# Side-chain substitutions in a minibinder against a fungal YjgF-like protein

The target was a YjgF-like protein from the leotiomyceta group of fungi, and the sequence used may represent a single domain of it. The binding site consisted mainly of a glycine-rich helical stretch, flanked by charged side chains, and the loop that follows it. All structures and effects on binding reported here came from computational prediction, not from laboratory tests.

Target sequence: MTVKAQDPPSFNKQHPLYASFTSVPLSPTATLITVAGQVAEDPETGETPSDLSAQVDLCLRRLKIILDHAGAGKADITRFMYYVAQGGVDQVEAAKGKGAAIKLVGGKVGEWLEGNRPASCFLRVFGMSDERFLCEFECMAVVTKGT

Starting binder sequence: SLYYEFLYDLQMEWLNATEEEIEGMIDGFLEDYEAAGNVDLDELEDMYERFAKYMRGLAKRDPERAEMVEELIAHFGEQVGAR

Predicted complex (target, then binder):
């Protein structure tokens, strides 16, 4: 079995140390897709919006682009990891009160998942690789070929 | 924001709540939305369409609750239409 590491052609920047996703055949009919953590960078301009809500939307848009290129759907996601920076939590709680950030992120991702319930972990963290990023998501999917 | 907080609460309760309990959550959300001011009928229609799509996703994964899902979608739509 050979690991394939790929980036969607629509992403304007490729990182030298990691791919957007990897694919590994598990069997003749099943392929494991492992998606790198996605931060809120516009795939064309590289810009990052300042508010947590817009950053969530952008992270999910990047995930969808990757999944589409990998041949996976949201229903194929088996693992989903949430990372929300303390700066993002503080921003939303200052405006909306305690607990609002977690509900915002969870509500948006839940709607996006369309009823799928992947094995998940939700972490509040000090920060991402860059202070401007308020959230990051990674996932794994298993794609089955039609029989 | 109020919509996504409502969805989060619904997701937390989905496996254990009765249809009546979820209808109460829908009613509570729409009352809060109206109380926050400026009712926007296009936004309400968008929320209804998104809610229906999400709920049908749930039904696909839990077919035994599909009838309940359609009753909840109808309830939401009825309450939006009353606005």
């Amino acid at each position: 079995m050979t690991v394939k590491a790929q980036d969607p052609p629509s992403f304007n920047k490729q990182h030298p140390l990691y791919a957007s996703f990897t694919s590994v055949p598990l069997s003749p009919t099943a392929t494991l897709i492992t998606v790198a953590g996605q931060v809120a960078e516009d795939p064309e301009t590289g810009e990052t919006p300042s508010d947590l809500s817009a950053q969530v939307d952008l992270c999910l848009r990047r995930l969808k682009i990757i999944l589409d290129h990998a041949g996976a759907g949201k229903a194929d996601i088996t693992r989903f990891m949430y990372y929300v920076a303390q700066g993002g939590v503080d921003q939303v709680e200052a405006a909306k009160g305690k607990g609002a950030a977690i509900k915002l992120v969870g509500g948006k991702v839940g709607e996006w998942l369309e009823g799928n319930r992947p094995a998940s972990c939700f972490l509040r963290v000090f920060g991402m690789s860059d202070e401007r990023f308020l959230c990051e998501f990674e996932c794994m999917a298993v794609v089955t070929k039609g029989t | 924001s109020l919509y996504y907080e409502f969805l989060y609460d619904l997701q937390m309760e989905w496996l254990n709540a009765t249809e009546e309990e979820i209808e109460g959550m829908i009613d509570g959300f729409l009352e809060d939305y109206e109380a926050a001011g400026n009712v926007d009928l296009d936004e309400l229609e968008d929320m209804y369409e998104r809610f229906a799509k999400y709920m049908r996703g749930l039904a696909k994964r839990d077919p035994e609750r599909a009838e309940m899902v359609e009753e909840l979608i109808a309830h939401f739509g009825e309450q939006v239409g009353a606005r």

The 83-residue binder approached the site with helices 1 and 3. Helix 1 lay along target residues I102 to E111, while helix 3 ran from target G110 toward the loop at E114, G115 and N116. Each mutant was built from the current lead, initially the starting design, and compared with it.

## The two contact helices

The first mutant combined Y4->D and E5->L in binder helix 1, and it was predicted to bind far less strongly than the current lead. Y4 had packed against target L104, G107, K108 and E111 and formed a hydrogen bond to E111, while E5 had rested against target K103. No reliable bound arrangement was obtained for the mutant. Aspartate probably sacrificed the broad ring surface while placing a negative charge near E111, and leucine removed a charge complementary to K103, but the two effects could not be separated.

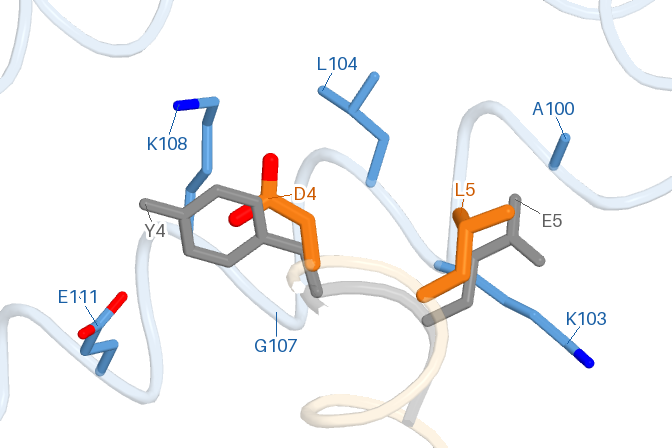
Y4->D and E5->L near target K103, L104, G107, K108 and E111, with old side chains in gray, new ones in orange and target residues in blue. Here and below, any dashes link polar atoms that lie close in one sampled model; the description keeps to bonds found in a majority of the models.

For predicted binding, Q11->M in helix 1 together with M47->K in helix 3 was beneficial. Q11 had contacted target G110, whereas M11 reached both G107 and G110. Glycines leave the face of a helix exposed, and a flexible, nonpolar methionine is well suited to covering such a patch. Binder position 47 made no persistent target contact as either residue, so M11 was the more likely contributor, although it was not tested alone. This double mutant became the current lead.

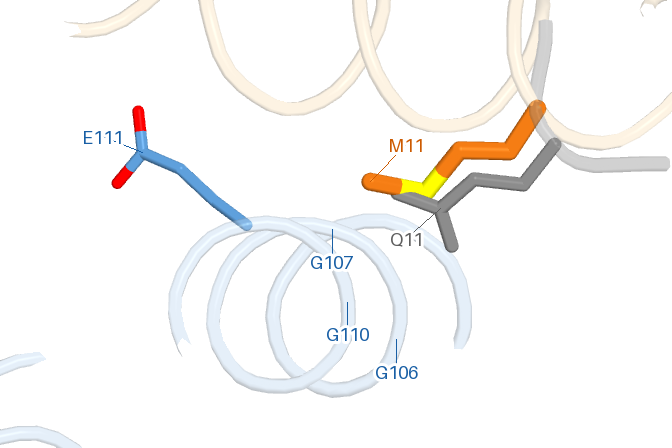
Q11->M beside target G106, G107, G110 and E111.

The computed effect of L58->I in helix 3, judged against the current lead, was neutral. L58 only grazed target E114 and G115, and I58 packed against G115. Isoleucine retained the size and hydrophobicity of leucine, which may explain why the shift in contact mattered so little. L58 was kept.

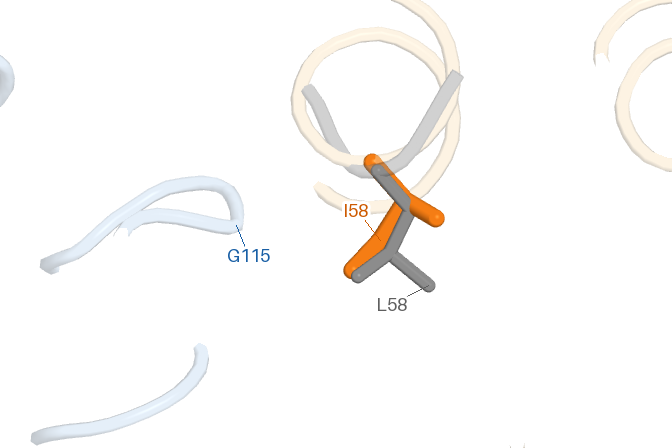
L58->I next to target G115.

## Positions facing the target helix

In the Y3->N mutant, modelled recognition of the target was much poorer. Y3, near the start of binder helix 1, had formed a hydrogen bond to target E111, whereas the shorter asparagine made no lasting contact. The change also spread to other binder residues: Y4 lost its hydrogen bond and packing with E111, and R50 stopped packing against the same glutamate. Y3 thus appeared to help organize the group of side chains around E111.

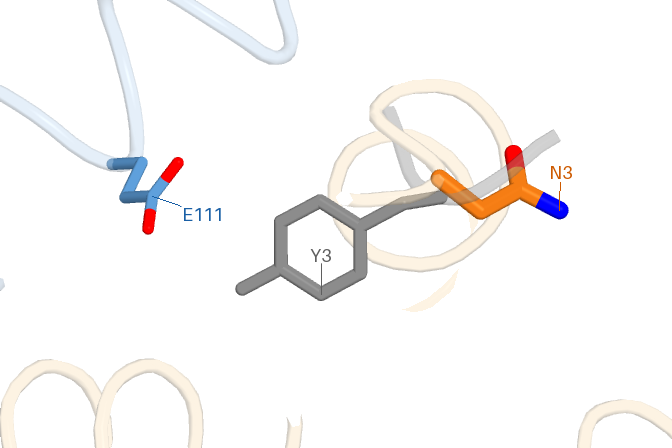
Y3->N and target E111.

For this binder, D9->Y in helix 1 with R50->K in helix 3 hindered predicted binding. D9 had formed a salt bridge with target K103, which Y9 replaced with a hydrogen bond and packing. R50 had both packed against and formed a salt bridge with target E111, but K50 retained only the packing. The loss of these charge pairs plausibly outweighed the new tyrosine contacts, though neither substitution could be blamed individually. Lysine kept the positive charge of arginine without reproducing its interaction.

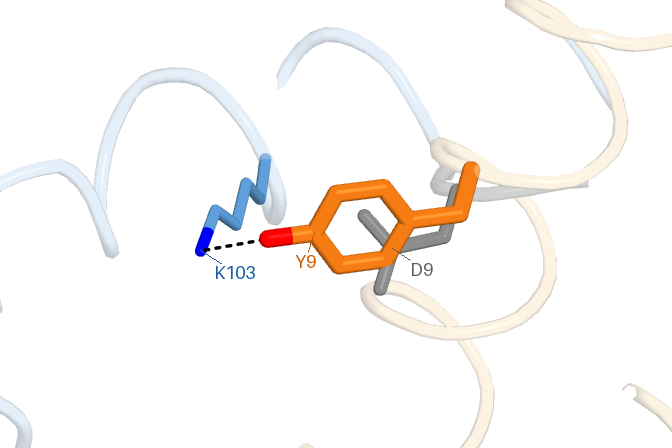
D9->Y beside target K103.

The helix 1 substitution L7->F was expected to weaken binding greatly. L7 had packed against target E111, and the phenylalanine ring touched both G107 and E111. Around it, binder Y3 gained packing with E111 and Y54 with G115, but Y4 and Y54 lost their packing with E111, and M11 lost G107. The larger ring probably displaced neighbors that had already fitted well, so its extra reach brought no net benefit.

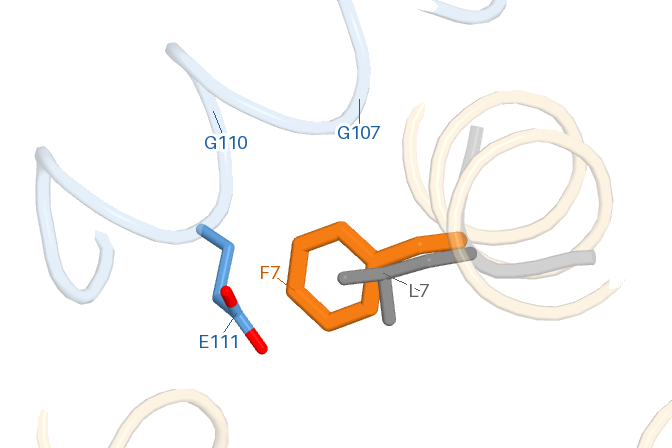
L7->F near target G107, G110 and E111.

## Hydrophobic and aromatic positions across the interface

The L58->F mutant appeared, in the prediction, to bind far less strongly than the current lead. F58 packed against target G115, where leucine had made only marginal contact with E114 and G115. Elsewhere, binder Y4 gained contact with target L104 but no longer packed against E111, and binder Y54 lost its contact with E114. Because isoleucine had also reached G115 without penalty, the bulk or shape of the ring was the likelier problem.

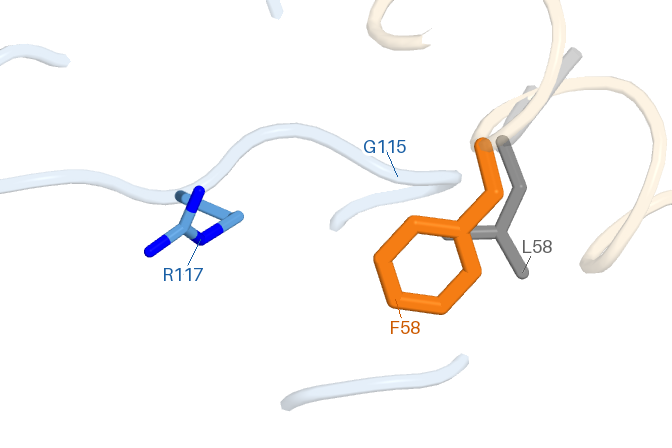
L58->F near target G115 and R117.

For modelled binding, L7->S was severely harmful. The packing of leucine against target E111 gave way to a complex that could not be predicted with confidence. Serine is small and polar, and it may have left a gap among the surrounding binder side chains. Together with the phenylalanine result, this suggested that position 7 required a hydrophobic residue of about the size of leucine.

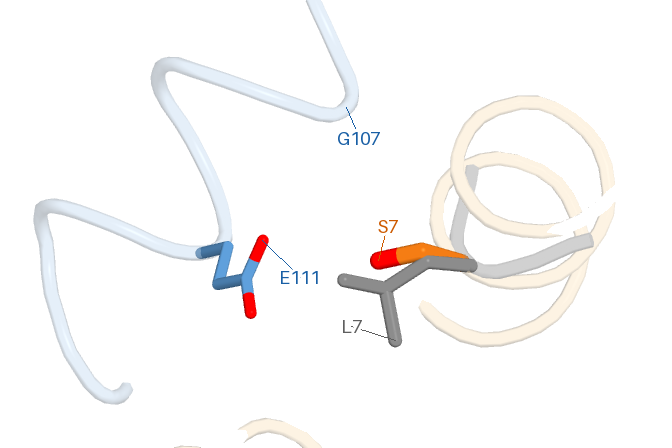
L7->S near target G107 and E111.

The predicted effect of S1->M at the binder's N terminus with L58->Q in helix 3 was a large reduction in binding. In the current lead, S1 only brushed target K96, and L58 was similarly peripheral to E114 and G115. The mutant had no dependable binding pose, and the loss of such light contacts did not explain so large an effect. L58 may have supported the binder's own packing in a way that polar glutamine could not, but a contribution from M1 was not excluded.

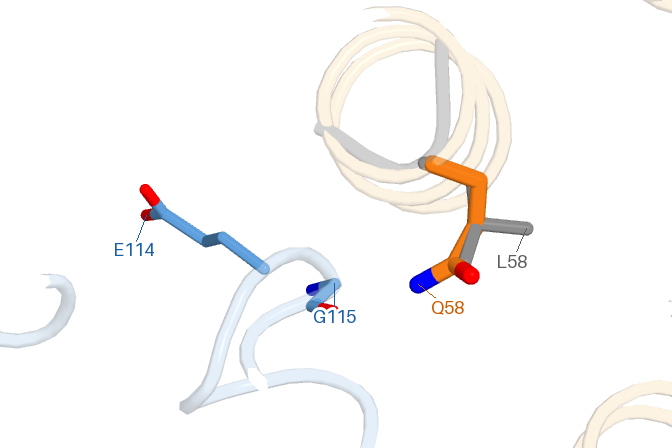
L58->Q near target E114 and G115, with the mutant superimposed on the pose of the earlier design.

In the Y54->H mutant, predicted recognition of the target was far poorer. Y54 extended from binder helix 3 across target G110, E111 and E114, whereas histidine made only faint contact with G110 and E111. The smaller, more polar ring seemed unable to cover the junction between the target's helix and loop.

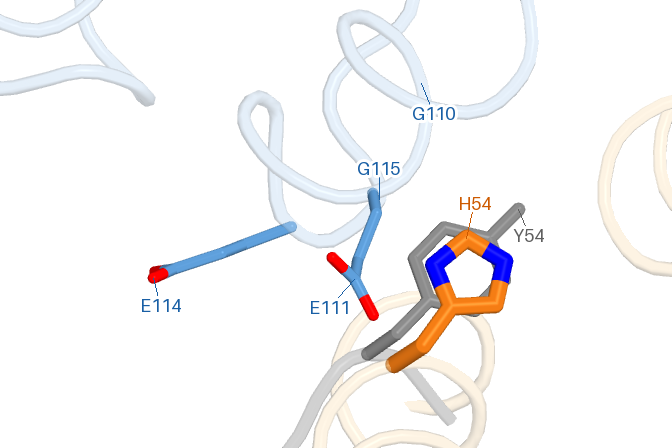
Y54->H facing target G110, E111, E114 and G115.

For this binder, Y4->F combined with Y54->W hindered binding in the model. F4 still packed against target G107 and K108 but, lacking the tyrosine hydroxyl, lost the hydrogen bond to E111, along with the packing there. W54 retained target E111 and E114 but no longer covered G110. Binder R61 gained a hydrogen bond to the backbone of target A75, which did not offset the decline. Aromatic character alone was apparently insufficient at one or both positions.

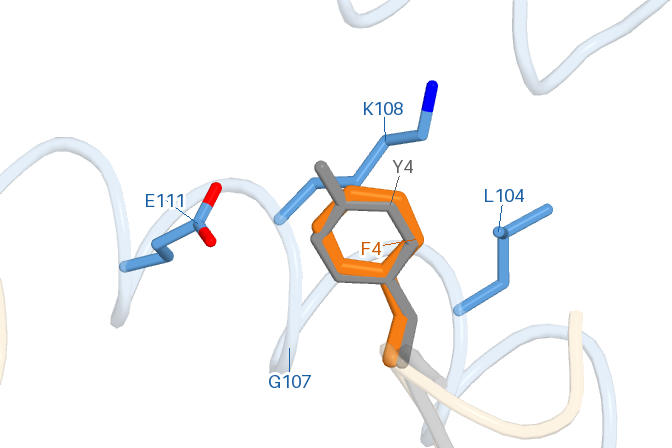
Y4->F near target L104, G107, K108 and E111.

## The target loop and the binder's periphery

The helix 3 pair R50->H and R61->N was expected to weaken binding. H50 still packed against target E111 but did not form the salt bridge, consistent with a shorter and largely uncharged side chain. R61 had packed against target G115 and N116 and formed a hydrogen bond to N116, whereas N61 offered only a hydrogen bond to the G115 backbone. Either the missing charge pair or the reduced coverage of the loop could have been responsible.

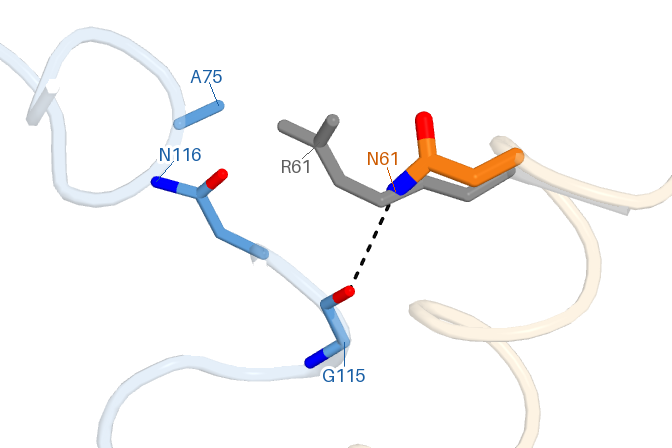
R61->N near target A75, G115 and N116.

The R61->Y mutant was predicted to bind more strongly than the current lead. Tyrosine preserved the packing against target G115 and N116 while giving up the hydrogen bond to N116, which was therefore dispensable in this setting. A flat, relatively rigid ring may have suited the exposed loop backbone better than a flexible, charged arginine, although the contacts alone did not establish this. The mutant became the current lead, carrying Y61 alongside M11 and K47.

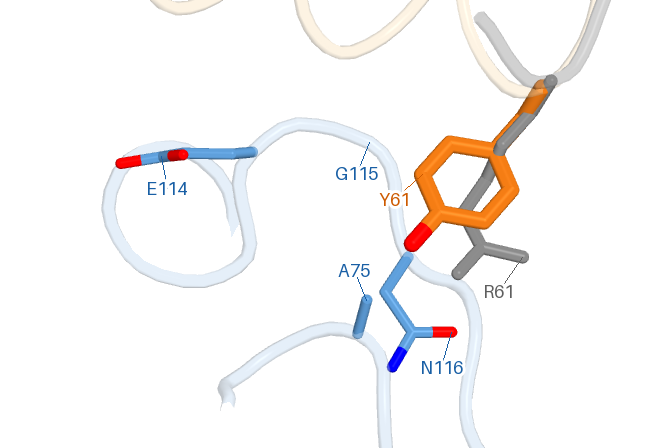
R61->Y near target A75, E114, G115 and N116.

For computed binding, E21->Q in helix 2 with E71->R in helix 4 was inconsequential. Neither binder position contacted the target consistently before or after substitution. The pair made the binder's net charge less negative, but apparently too far from the interface to matter, and it was not adopted.

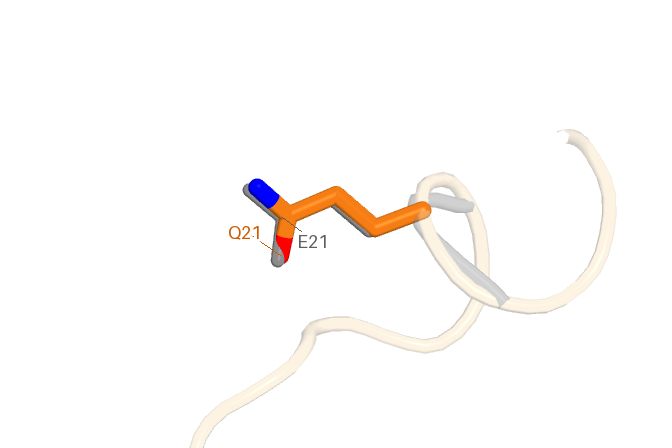
E21->Q, with no target residue close enough to be drawn.

The modelled effect of D62->H, in the binder loop after helix 3, was a reduction in binding. D62 had no regular contact with the target, and H62 only grazed target R117, so direct contacts gave little explanation. Aspartate may have stabilized the local turn or provided a longer-range attraction to R117. D62 was retained.

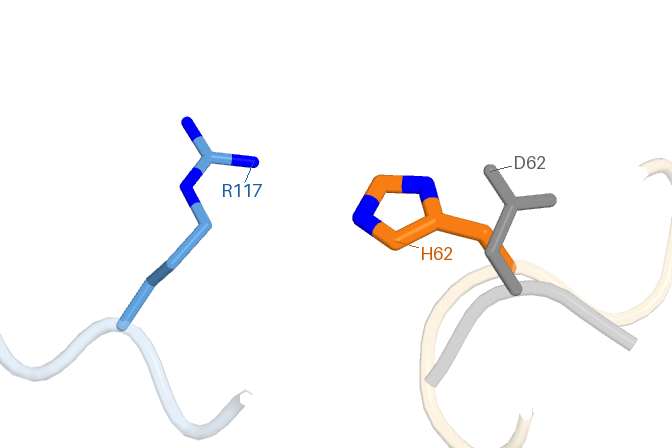
D62->H and target R117.

In the mutant carrying A36->Q in helix 2 and E71->R in helix 4, predicted recognition of the target was intact but no better. Both the old and the new side chains stayed clear of the target, consistent with tolerance for polar substitutions at these positions. The current lead was unchanged.

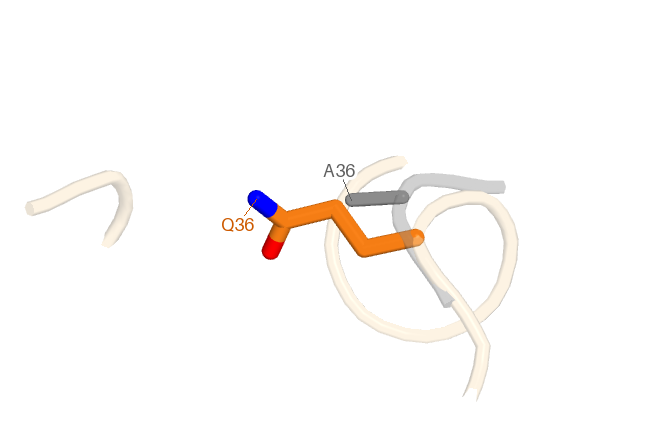
A36->Q, with no target residue near enough to appear.

For this binder, K53->R with L58->Y in helix 3 strongly hindered predicted binding. R53 preserved the salt bridge to target E114, and Y58, like leucine, only skimmed E114 and G115. Binder Y3 gained packing against target E111, while Y4 lost it, as it had with F58. That parallel pointed to the aromatic ring at position 58, although the effect of R53 was not isolated.

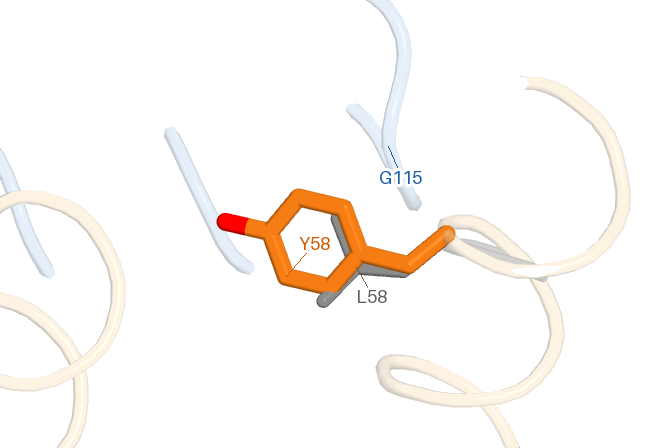
L58->Y next to target G115.

## The final design and the requirements of the site

The best design carried Q11->M, M47->K and R61->Y. It was predicted to bind far better than the starting design, and its interface was modelled with confidence.

Final binder sequence: SLYYEFLYDLMMEWLNATEEEIEGMIDGFLEDYEAAGNVDLDELEDKYERFAKYMRGLAKYDPERAEMVEELIAHFGEQVGAR

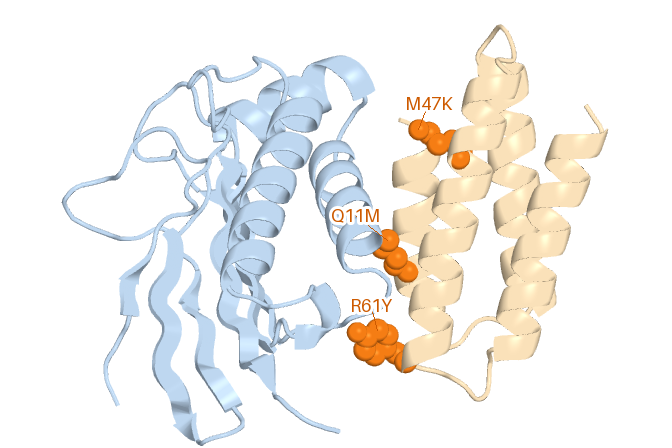
The final complex, with the target in pale blue, the binder in pale orange and the side chains that differ from the start as orange spheres.

The predictions favored a binder that surrounded target E111, with hydrogen bonds from Y3 and Y4, packing from L7 and Y54, and a salt bridge from R50. They also favored broad or nonpolar side chains over the target's glycines: Y4 and M11 at G107, M11 and Y54 at G110, and Y61 across G115 and N116. Complementary charges flanked this surface, with binder D9 paired to target K103 and binder K53 to target E114, although their individual contributions were not established.

The models argued against shortening Y3 or Y54, replacing L7 with a bulkier or a small polar residue, and exchanging D62 for histidine. Position 58 was best kept as leucine or isoleucine, since every mutant with an aromatic or polar residue there fared much worse. Replacements of Y4 and R50 were also unfavorable, though tested only in pairs, while the distant substitutions in helices 2 and 4 offered no predicted gain. Overall, the predictions favored covering the glycine-rich surface without disturbing the side chains around target E111.